Biochemist: The target is a bacterial DUF433 domain-containing protein, and the design is a helical minibinder of 92 residues.

Target: MARRIVVDPTVHFGQPCIEGTRIPVYAVLELVQAGIPFSEIVQDYYPELSVEDVSKCVEYAVQVIKAEQMSVPVAPSPVPRSGGAARGRAGWSSGFPR

Starting binder: SVREVIEESLRRMAEIMIENGIDPEEMEELMAKIRAYLENLAAAQPTPGAEASVLIEVKDLFRRQGGSREDAREVVRLILEAFDYVPEWRAQ

Predicted structure:
């Protein structure tokens, strides 16, 4: 049974993590990107996870991408409103949410 | 101290590798990579993908040199534990 992905500002600097753990979604996704099978990720890297937890991490990333496609693209907003997109000012110096 | 905990974890990793017959030169190379990543992380300058790369290299080294899968997992666990201490190190 897959656990939720949660964001808790006191855990791993607010990175999305698998509920009940300190394991950030990005760490799992980097192993997936490297071509490591889901079962091997569980068996050899994160034994407290299930294959379903790894799948949930992928699903979360897909959902984030889909939400971005339905939103106004994040470009420097000419203006606007409070809470405008990323304060993004500096472009690519964003080695940030991890 | 956090530094002492990290150094103890590094010592235990090396001990496990020696027990598994890992070639000393390859062990020292891998240990140097782990230390370099820890220093980059402490300086808030981690290289993208370097965490996964180190973990994969441990597993690959044990597999290539006949080390046990269980002990490779323990080394991976120790590495991840050390990485978890670095945020506390930075916070002082």
């Amino acid at each position: 049974m897959a656990r939720r992905i949660v964001v808790d500002p006191t855990v791993h600097f607010g990175q999305p993590c698998i509920e009940g753990t300190r394991i950030p979604v990005y760490a799992v996704l980097e192993l997936v990107q490297a071509g490591i099978p889901f079962s091997e990720i569980v068996q050899d890297y994160y034994p407290e996870l299930s294959v379903e937890d790894v799948s949930k991490c992928v699903e979360y990333a897909v959902q984030v991408i889909k939400a971005e496609q339905m939103s106004v693209p994040v470009a420097p907003s000419p203006v606007p409103r409070s809470g405008g997109a990323a304060r993004g000012r500096a472009g690519w110096s964003s080695g940030f949410p991890r | 101290s956090v530094r002492e905990v990290i150094e103890e974890s590094l010592r235990r990793m090396a001990e496990i590798m020696i027990e598994n017959g890992i070639d000393p030169e390859e062990m020292e190379e891998l240990m140097a990579k782990i230390r370099a990543y820890l220093e980059n992380l402490a300086a808030a300058q981690p290289t993208p993908g370097a965490e996964a790369s180190v973990l994969i290299e441990v597993k690959d080294l044990f597999r290539r040199q006949g080390g046990s899968r269980e002990d490779a997992r323990e080394v991976v666990r120790l590495i991840l534990e050390a990485f978890d201490y670095v945020p506390e190190w930075r916070a002082q």

What does the site look like?

Structural biologist: The target's helices present hydrophobic Leu31 and Ile36, acidic Glu30, Glu40 and Asp44, and also Gln43 and Tyr45. Its loops add His12, Phe13, Arg22 and Tyr46. All structures and outcomes here are computed rather than measured, so real binding may differ. Each mutant is compared with the baseline, the best design so far. Mutations are always in the binder, and their contact partners are always in the target.

Biochemist: Binder Ala52 rests against Glu30, while Arg69 hydrogen-bonds to Gln43 and forms a salt bridge with Asp44. Does A52M with R69H help, hurt or do neither?

Structural biologist: It is predicted to hurt. The binder cannot be placed reliably, so its new contacts are unknown. Histidine is shorter and mostly uncharged, which probably costs the salt bridge, though methionine could also crowd the interface.

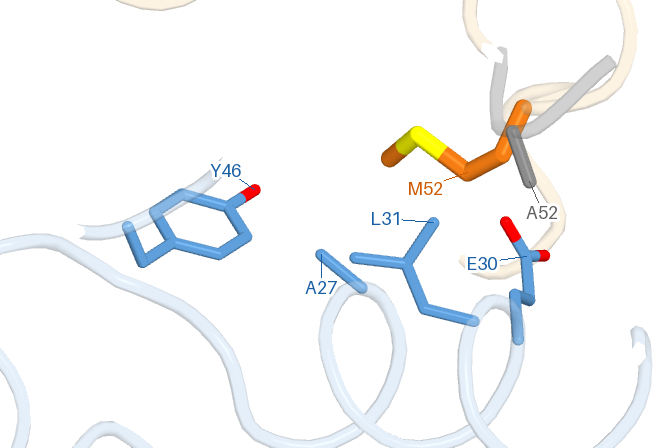
A52M near target Ala27, Glu30, Leu31 and Tyr46, with the old side chain gray, the new one orange and target residues blue. These views use one predicted model apiece and draw its polar contacts as dashes; the discussion ignores those that don't recur across predictions.

Biochemist: Binder Leu55 lies against Tyr45, and Arg73 touches Asp44 and hydrogen-bonds to the Gln43 backbone. Imagine a mutant differing only by L55E and R73K. How would its affinity compare?

Structural biologist: Predicted affinity is far lower, with no dependable binding geometry. Glutamate puts a charge on a hydrophobic contact near acidic target residues, and lysine may not reproduce arginine's hydrogen bond. Either could be responsible.

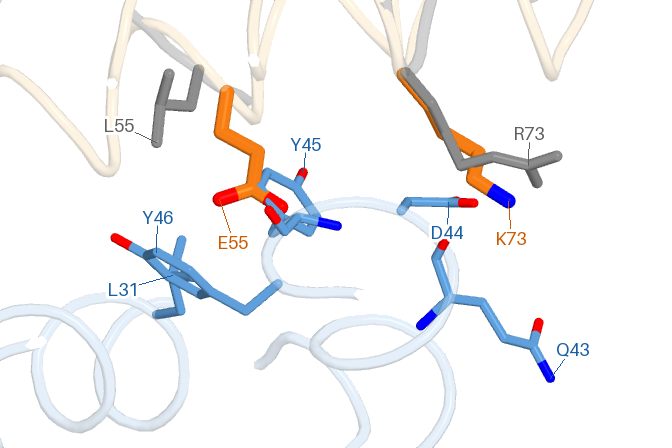
L55E and R73K, overlaid on the earlier pose, with target Leu31, Gln43, Asp44, Tyr45 and Tyr46.

Biochemist: Binder Ile56 nestles against Leu31 and Ile36. By your best estimate, does I56H, with R73A at that same Gln43 and Asp44 contact, strengthen, weaken or preserve binding?

Structural biologist: It weakens it greatly, by this estimate, and the binder's position is uncertain. Polar histidine probably suits the aliphatic patch poorly, while alanine has no side-chain donor for the backbone bond.

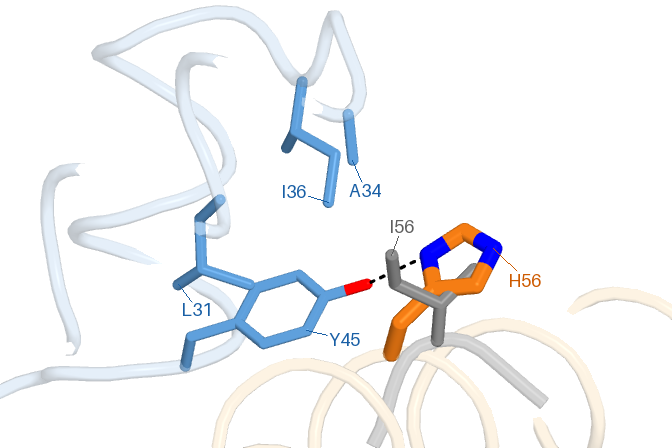
I56H with target Leu31, Ala34, Ile36 and Tyr45.

Biochemist: Binder Arg12 has no consistent partner, while Lys59 lies along Asp44 and Tyr45, pairing with the aspartate's charge. How do you rate R12E with K59F?

Structural biologist: It hurts in the prediction, and no trustworthy complex emerges. Phenylalanine may be a poor neighbor for Asp44 because it offers no polar group, but an indirect effect of R12E remains possible.

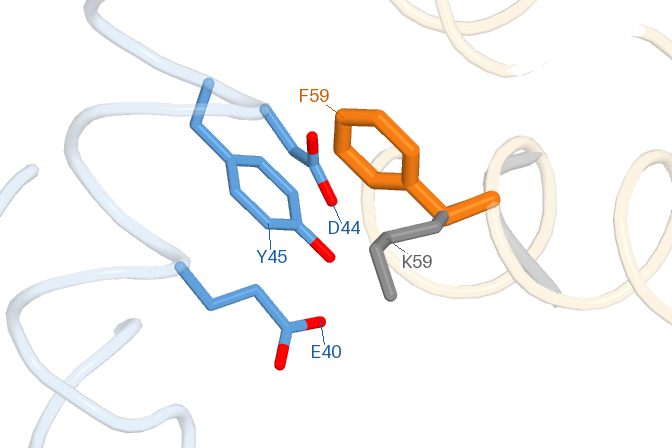
K59F, overlaid on the earlier pose, with target Glu40, Asp44 and Tyr45.

Biochemist: Suppose that lysine changes through K59Q instead, along with P48D at a loop proline without lasting contacts. How would affinity compare?

Structural biologist: It is predicted to be higher, and both mutations enter the baseline. Gln59 stays against Asp44 and Tyr45 and hydrogen-bonds to the Asp44 backbone, while Asp48 only grazes Glu30. A neutral amide may serve better than the charge did, although the loop change could contribute.

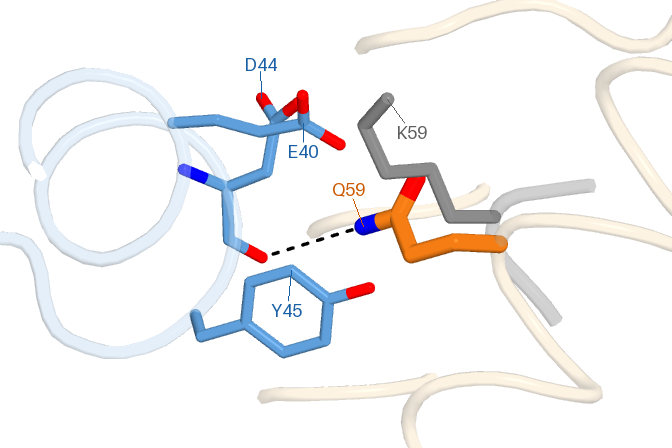
K59Q with target Glu40, Asp44 and Tyr45.

Biochemist: With Gln59 now bonded to that backbone, what is your estimate for Q59M alone?

Structural biologist: Binding is expected to weaken. Methionine still touches Asp44 and Tyr45, but the hydrogen bond disappears, as does a salt bridge from binder Arg63 to Glu40. This suggests that position 59 benefits from polar bonding as well as packing.

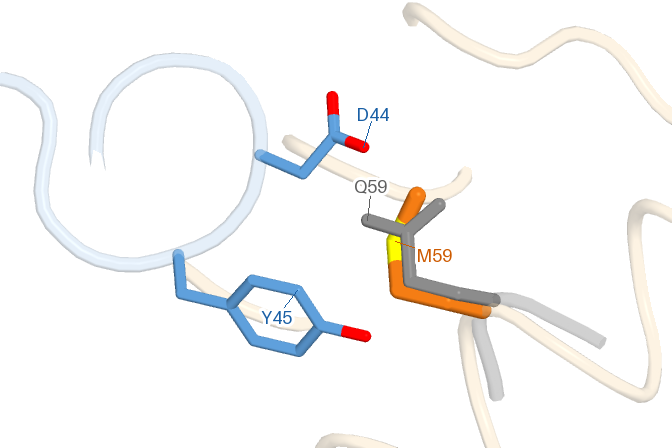
Q59M with target Asp44 and Tyr45.

Biochemist: Binder Phe83, in the fourth helix, makes no persistent target contact. Is F83T helpful, harmful or neutral?

Structural biologist: Helpful, according to the prediction, so it joins the baseline. Threonine has no steady partner in this mutant either, so the contacts do not explain the gain.

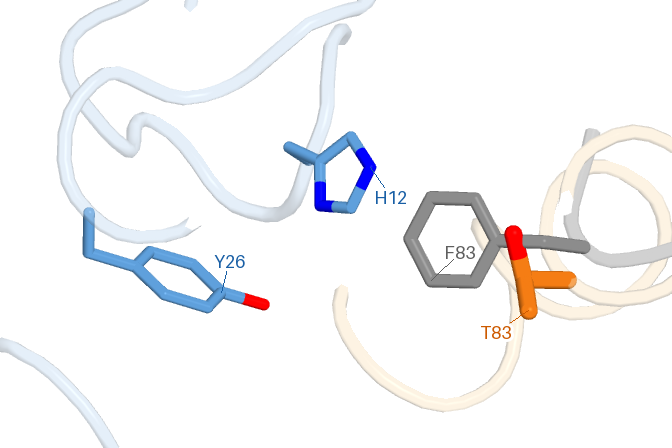
F83T with target His12 and Tyr26.

Biochemist: Binder Arg69 holds Gln43 and Asp44, and Asp84 just brushes Arg22. Picture the baseline with R69Q and D84A. Where does affinity go?

Structural biologist: Modelled affinity is lower. Gln69 scarcely reaches Asp44 and Ala84 has no regular partner, although binder Pro87 gains contact with Phe13. Losing arginine's reach and charge is a likely cause, but the two mutations cannot be separated.

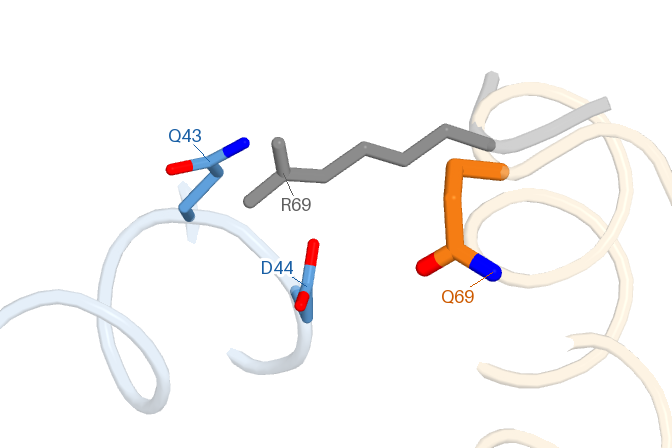
R69Q with target Gln43 and Asp44.

Biochemist: Binder Gln59 bonds to the Asp44 backbone and touches Tyr45, while Pro87 has no stable contact in the baseline. Would Q59N with P87L strengthen, weaken or preserve binding?

Structural biologist: Strengthen it, by this estimate, and both are carried forward. The binder shifts, with Asn59 hydrogen-bonding to Tyr45 and resting against it and Trp92. Leu87 settles onto His12 and Phe13. Keeping an amide while covering those rings plausibly explains the gain.

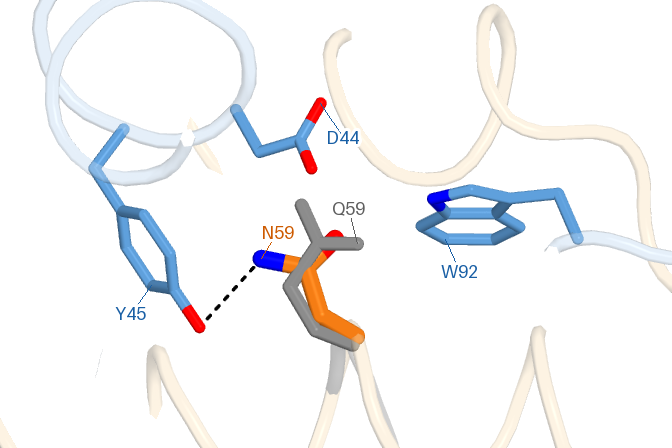
Q59N, with the old binder overlaid on the new pose, beside target Asp44, Tyr45 and Trp92.

Biochemist: Binder Arg69 now touches Trp92 as well as Gln43 and Asp44, and Ala91 sits on Phe13. How do you rate R69L with A91W?

Structural biologist: It is predicted to hurt badly. The binder moves, Leu69 makes no sustained contact, and Trp91 lies against Thr10. Leucine cannot replace arginine's polar bonds, and the bulky tryptophan may encourage the displacement.

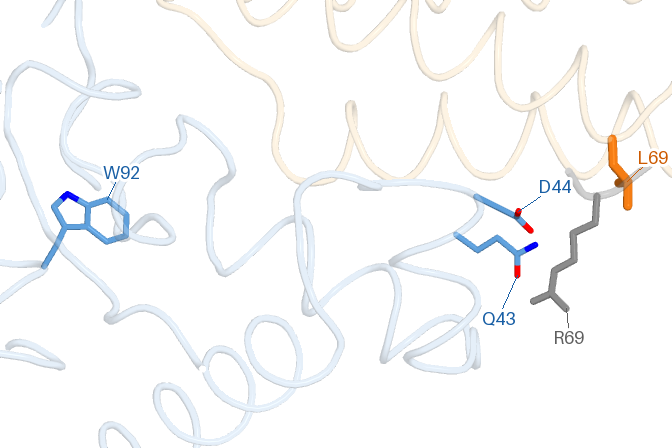
R69L with target Gln43, Asp44 and Trp92.

Biochemist: Binder Leu55 leans on Tyr45, while Arg63 pairs with Glu40 and touches target Ala90 and Trp92. How would a version with L55W and R63L compare?

Structural biologist: Its expected affinity is much lower, and its placement is unresolved. Tryptophan may be too large for the space beside Tyr45, and leucine at 63 cannot form the salt bridge.

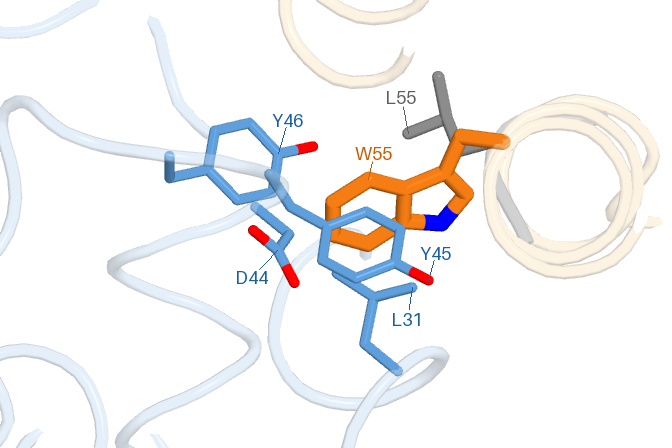
L55W, overlaid on the earlier pose, with target Leu31, Asp44, Tyr45 and Tyr46.

Biochemist: Binder Asn59 bonds to Tyr45 and touches Trp92, and Arg90 lies against Phe13. What is your estimate for N59F with R90L?

Structural biologist: Predicted binding weakens sharply. In a shifted complex, Phe59 touches Asp44 and Tyr45 without hydrogen bonding. Leu90 stays on Phe13, joined by binder Leu41, Ala44 and Pro46. However, Ile56 leaves Tyr45, Arg63 loses Glu40, and Arg73 loses its bond to Gln43. The added packing apparently cannot repay those losses.

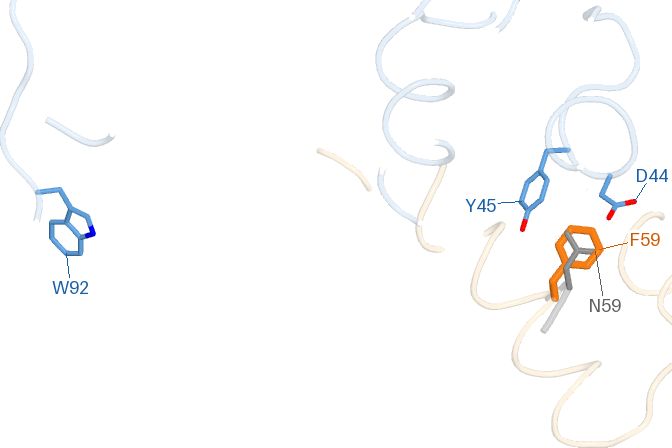
N59F with target Asp44, Tyr45 and Trp92.

Biochemist: Take R90L again at the Phe13 contact, now with L80N, where the leucine rests on Tyr46. Does that help, hurt or do neither?

Structural biologist: It is predicted to help, and becomes the baseline. Asn80 keeps the Tyr46 contact and hydrogen-bonds to Arg22 and the Tyr45 backbone. Binder Leu90, Leu41, Ala44 and Pro46 surround Phe13, although Ala91 leaves it and Ile56 leaves Tyr45. The new hydrogen bonds may drive the gain. Since R90L appears in both mutants, N59F was probably the liability in the previous one.

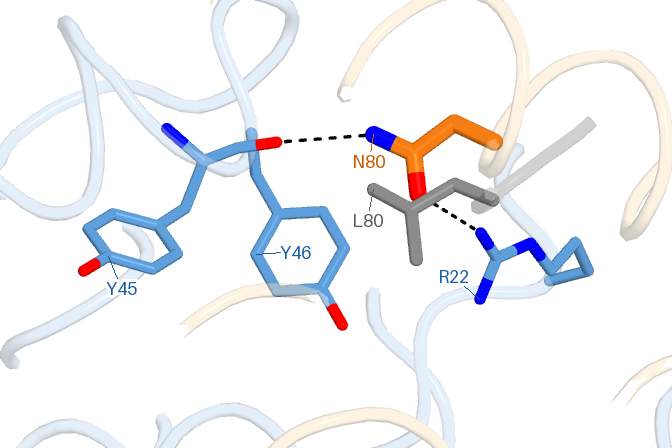
L80N with target Arg22, Tyr45 and Tyr46.

Biochemist: Binder Leu87 now touches His12, Phe13 and Arg22. If L87Y were the only difference, how would affinity compare?

Structural biologist: Computed affinity is far lower. Tyrosine retains His12 and Phe13 but loses Arg22. Its larger, rigid ring may fit this corner less well than leucine does.

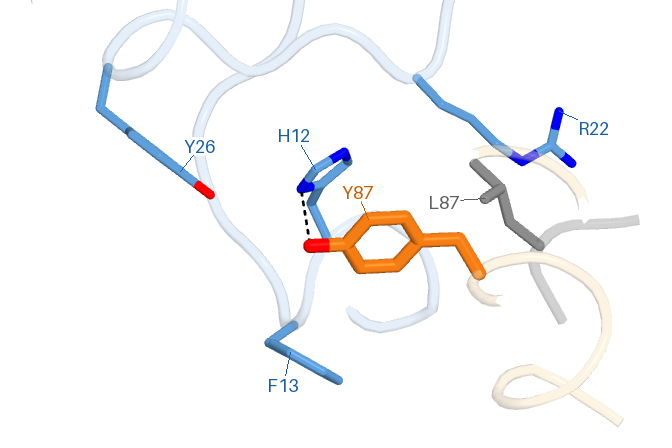
L87Y with target His12, Phe13, Arg22 and Tyr26.

Biochemist: Binder Leu55 sits against both Tyr45 and Tyr46. Would you expect L55D to strengthen, weaken or preserve binding?

Structural biologist: Weaken it severely, by this estimate, with no convincing docked arrangement. Short, charged aspartate is probably costly to bury against those rings. This mutation stands alone, so it points directly to the importance of position 55.

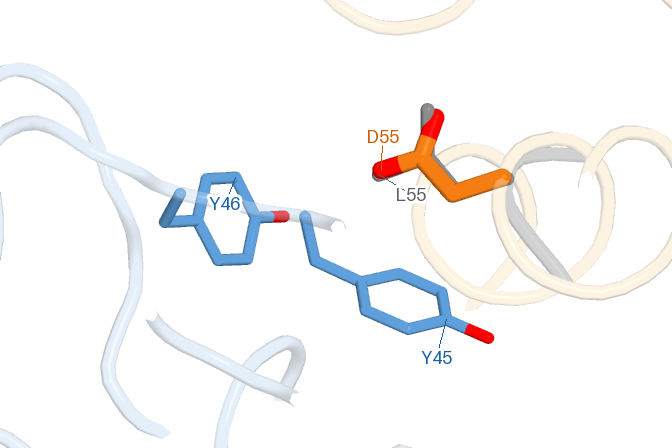
L55D, overlaid on the earlier pose, with target Tyr45 and Tyr46.

Biochemist: Binder Val76 touches Tyr45, and Asp84 now forms a salt bridge with Arg22. What is your rating of V76W with D84V?

Structural biologist: It hurts greatly in the prediction, which leaves the binding mode unsettled. Tryptophan may overfill the space beside Tyr45, while valine removes the charge that complemented Arg22.

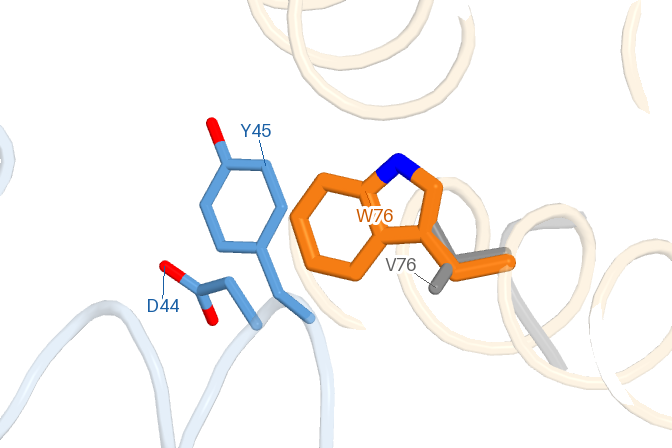
V76W, overlaid on the earlier pose, with target Asp44 and Tyr45.

Biochemist: Binder Ala52 skims Ala27, Glu30 and Leu31, while Arg73 bonds to the Gln43 backbone and pairs with Asp44. Imagine A52L with R73K. Is affinity higher, lower or similar?

Structural biologist: Much lower, as modelled. Leu52 meets Ala27 and Leu31, and Ile56 regains Tyr45, but Lys73 hardly reaches Gln43 or Asp44. Binder Ala44 and Pro46 leave Phe13, and Asp48 moves away from the like charge of Glu30. Charge alone may be insufficient at 73, or the larger leucine may disturb the nearby binder loop.

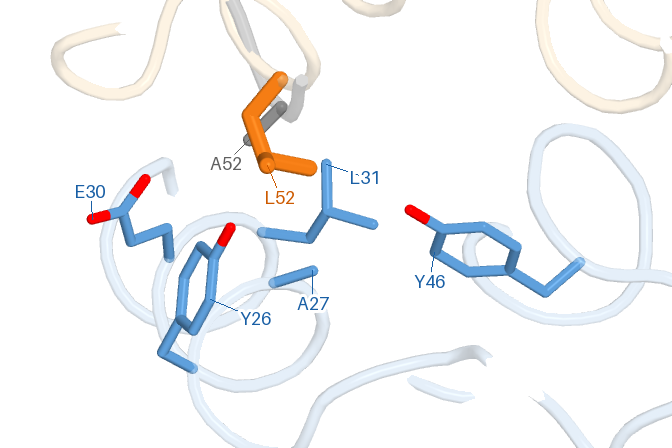
A52L with target Tyr26, Ala27, Glu30, Leu31 and Tyr46.

Biochemist: Binder Asn59 currently bonds to the Asp44 backbone and touches Tyr45, and Arg69 engages Gln43 and Asp44. What is your best estimate for N59Y with R69T?

Structural biologist: Binding is predicted to weaken greatly. Tyr59 keeps the backbone bond and lies against Asp44 and Tyr45, but Thr69 loses touch with the target. Binder Arg63 loses its salt bridge, Arg73 its backbone bond and Val76 its Tyr45 contact, although Ala52 gains Leu31 and Ile56 gains Tyr45. Bulk at 59 and lost reach at 69 could both disrupt the polar network.

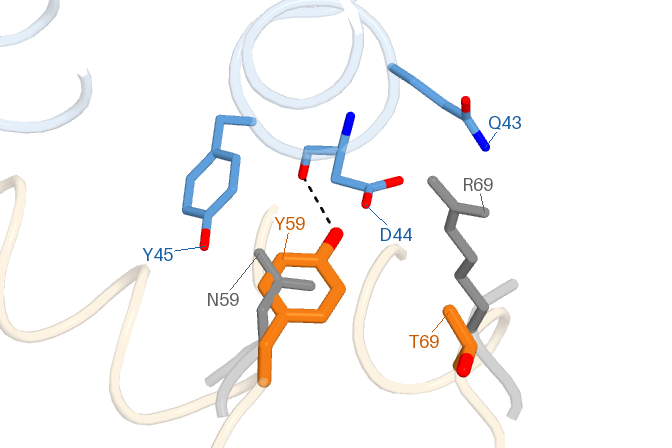
N59Y and R69T with target Gln43, Asp44 and Tyr45.

Biochemist: Which design comes out best overall?

Structural biologist: The one carrying P48D, K59N, L80N, F83T, P87L and R90L relative to the start. It ranks far above the starting binder, with a confidently predicted interface.

Final binder: SVREVIEESLRRMAEIMIENGIDPEEMEELMAKIRAYLENLAAAQPTDGAEASVLIEVNDLFRRQGGSREDAREVVRLINEATDYVLEWLAQ

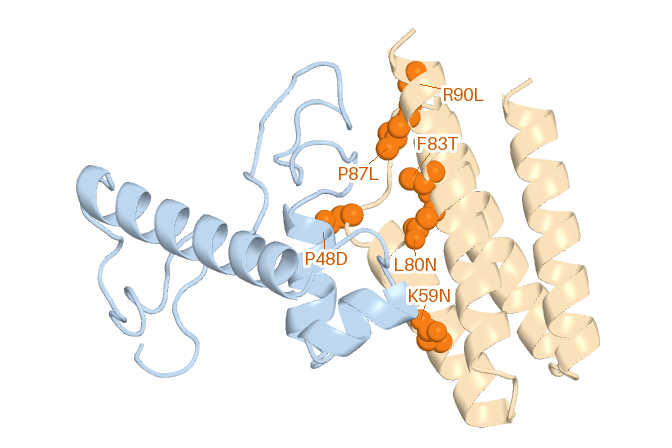
The final complex, with the target pale blue, the binder pale orange and side chains that differ from the start as orange spheres.

Biochemist: So what does this target want from a binder?

Structural biologist: The predictions favor moderately sized aliphatic side chains on its hydrophobic surfaces: binder Leu55 and Val76 at Tyr45, Ile56 at Leu31 and Ile36, and Leu87 and Leu90 at Phe13. Around these, they favor arginines at binder positions 63, 69 and 73 to reach Glu40, Gln43 and Asp44, and acidic residues at 51 and 84 to pair with Arg22. Small amides at 59 and 80 supply hydrogen bonds to the target backbone.

They disfavor an acid at 55, tyrosine at 87 and methionine at 59. Aromatics at 55, 59 or 76, histidine at 56, larger residues at 52 and replacements for those arginines also look unfavorable, though that evidence comes from paired mutations.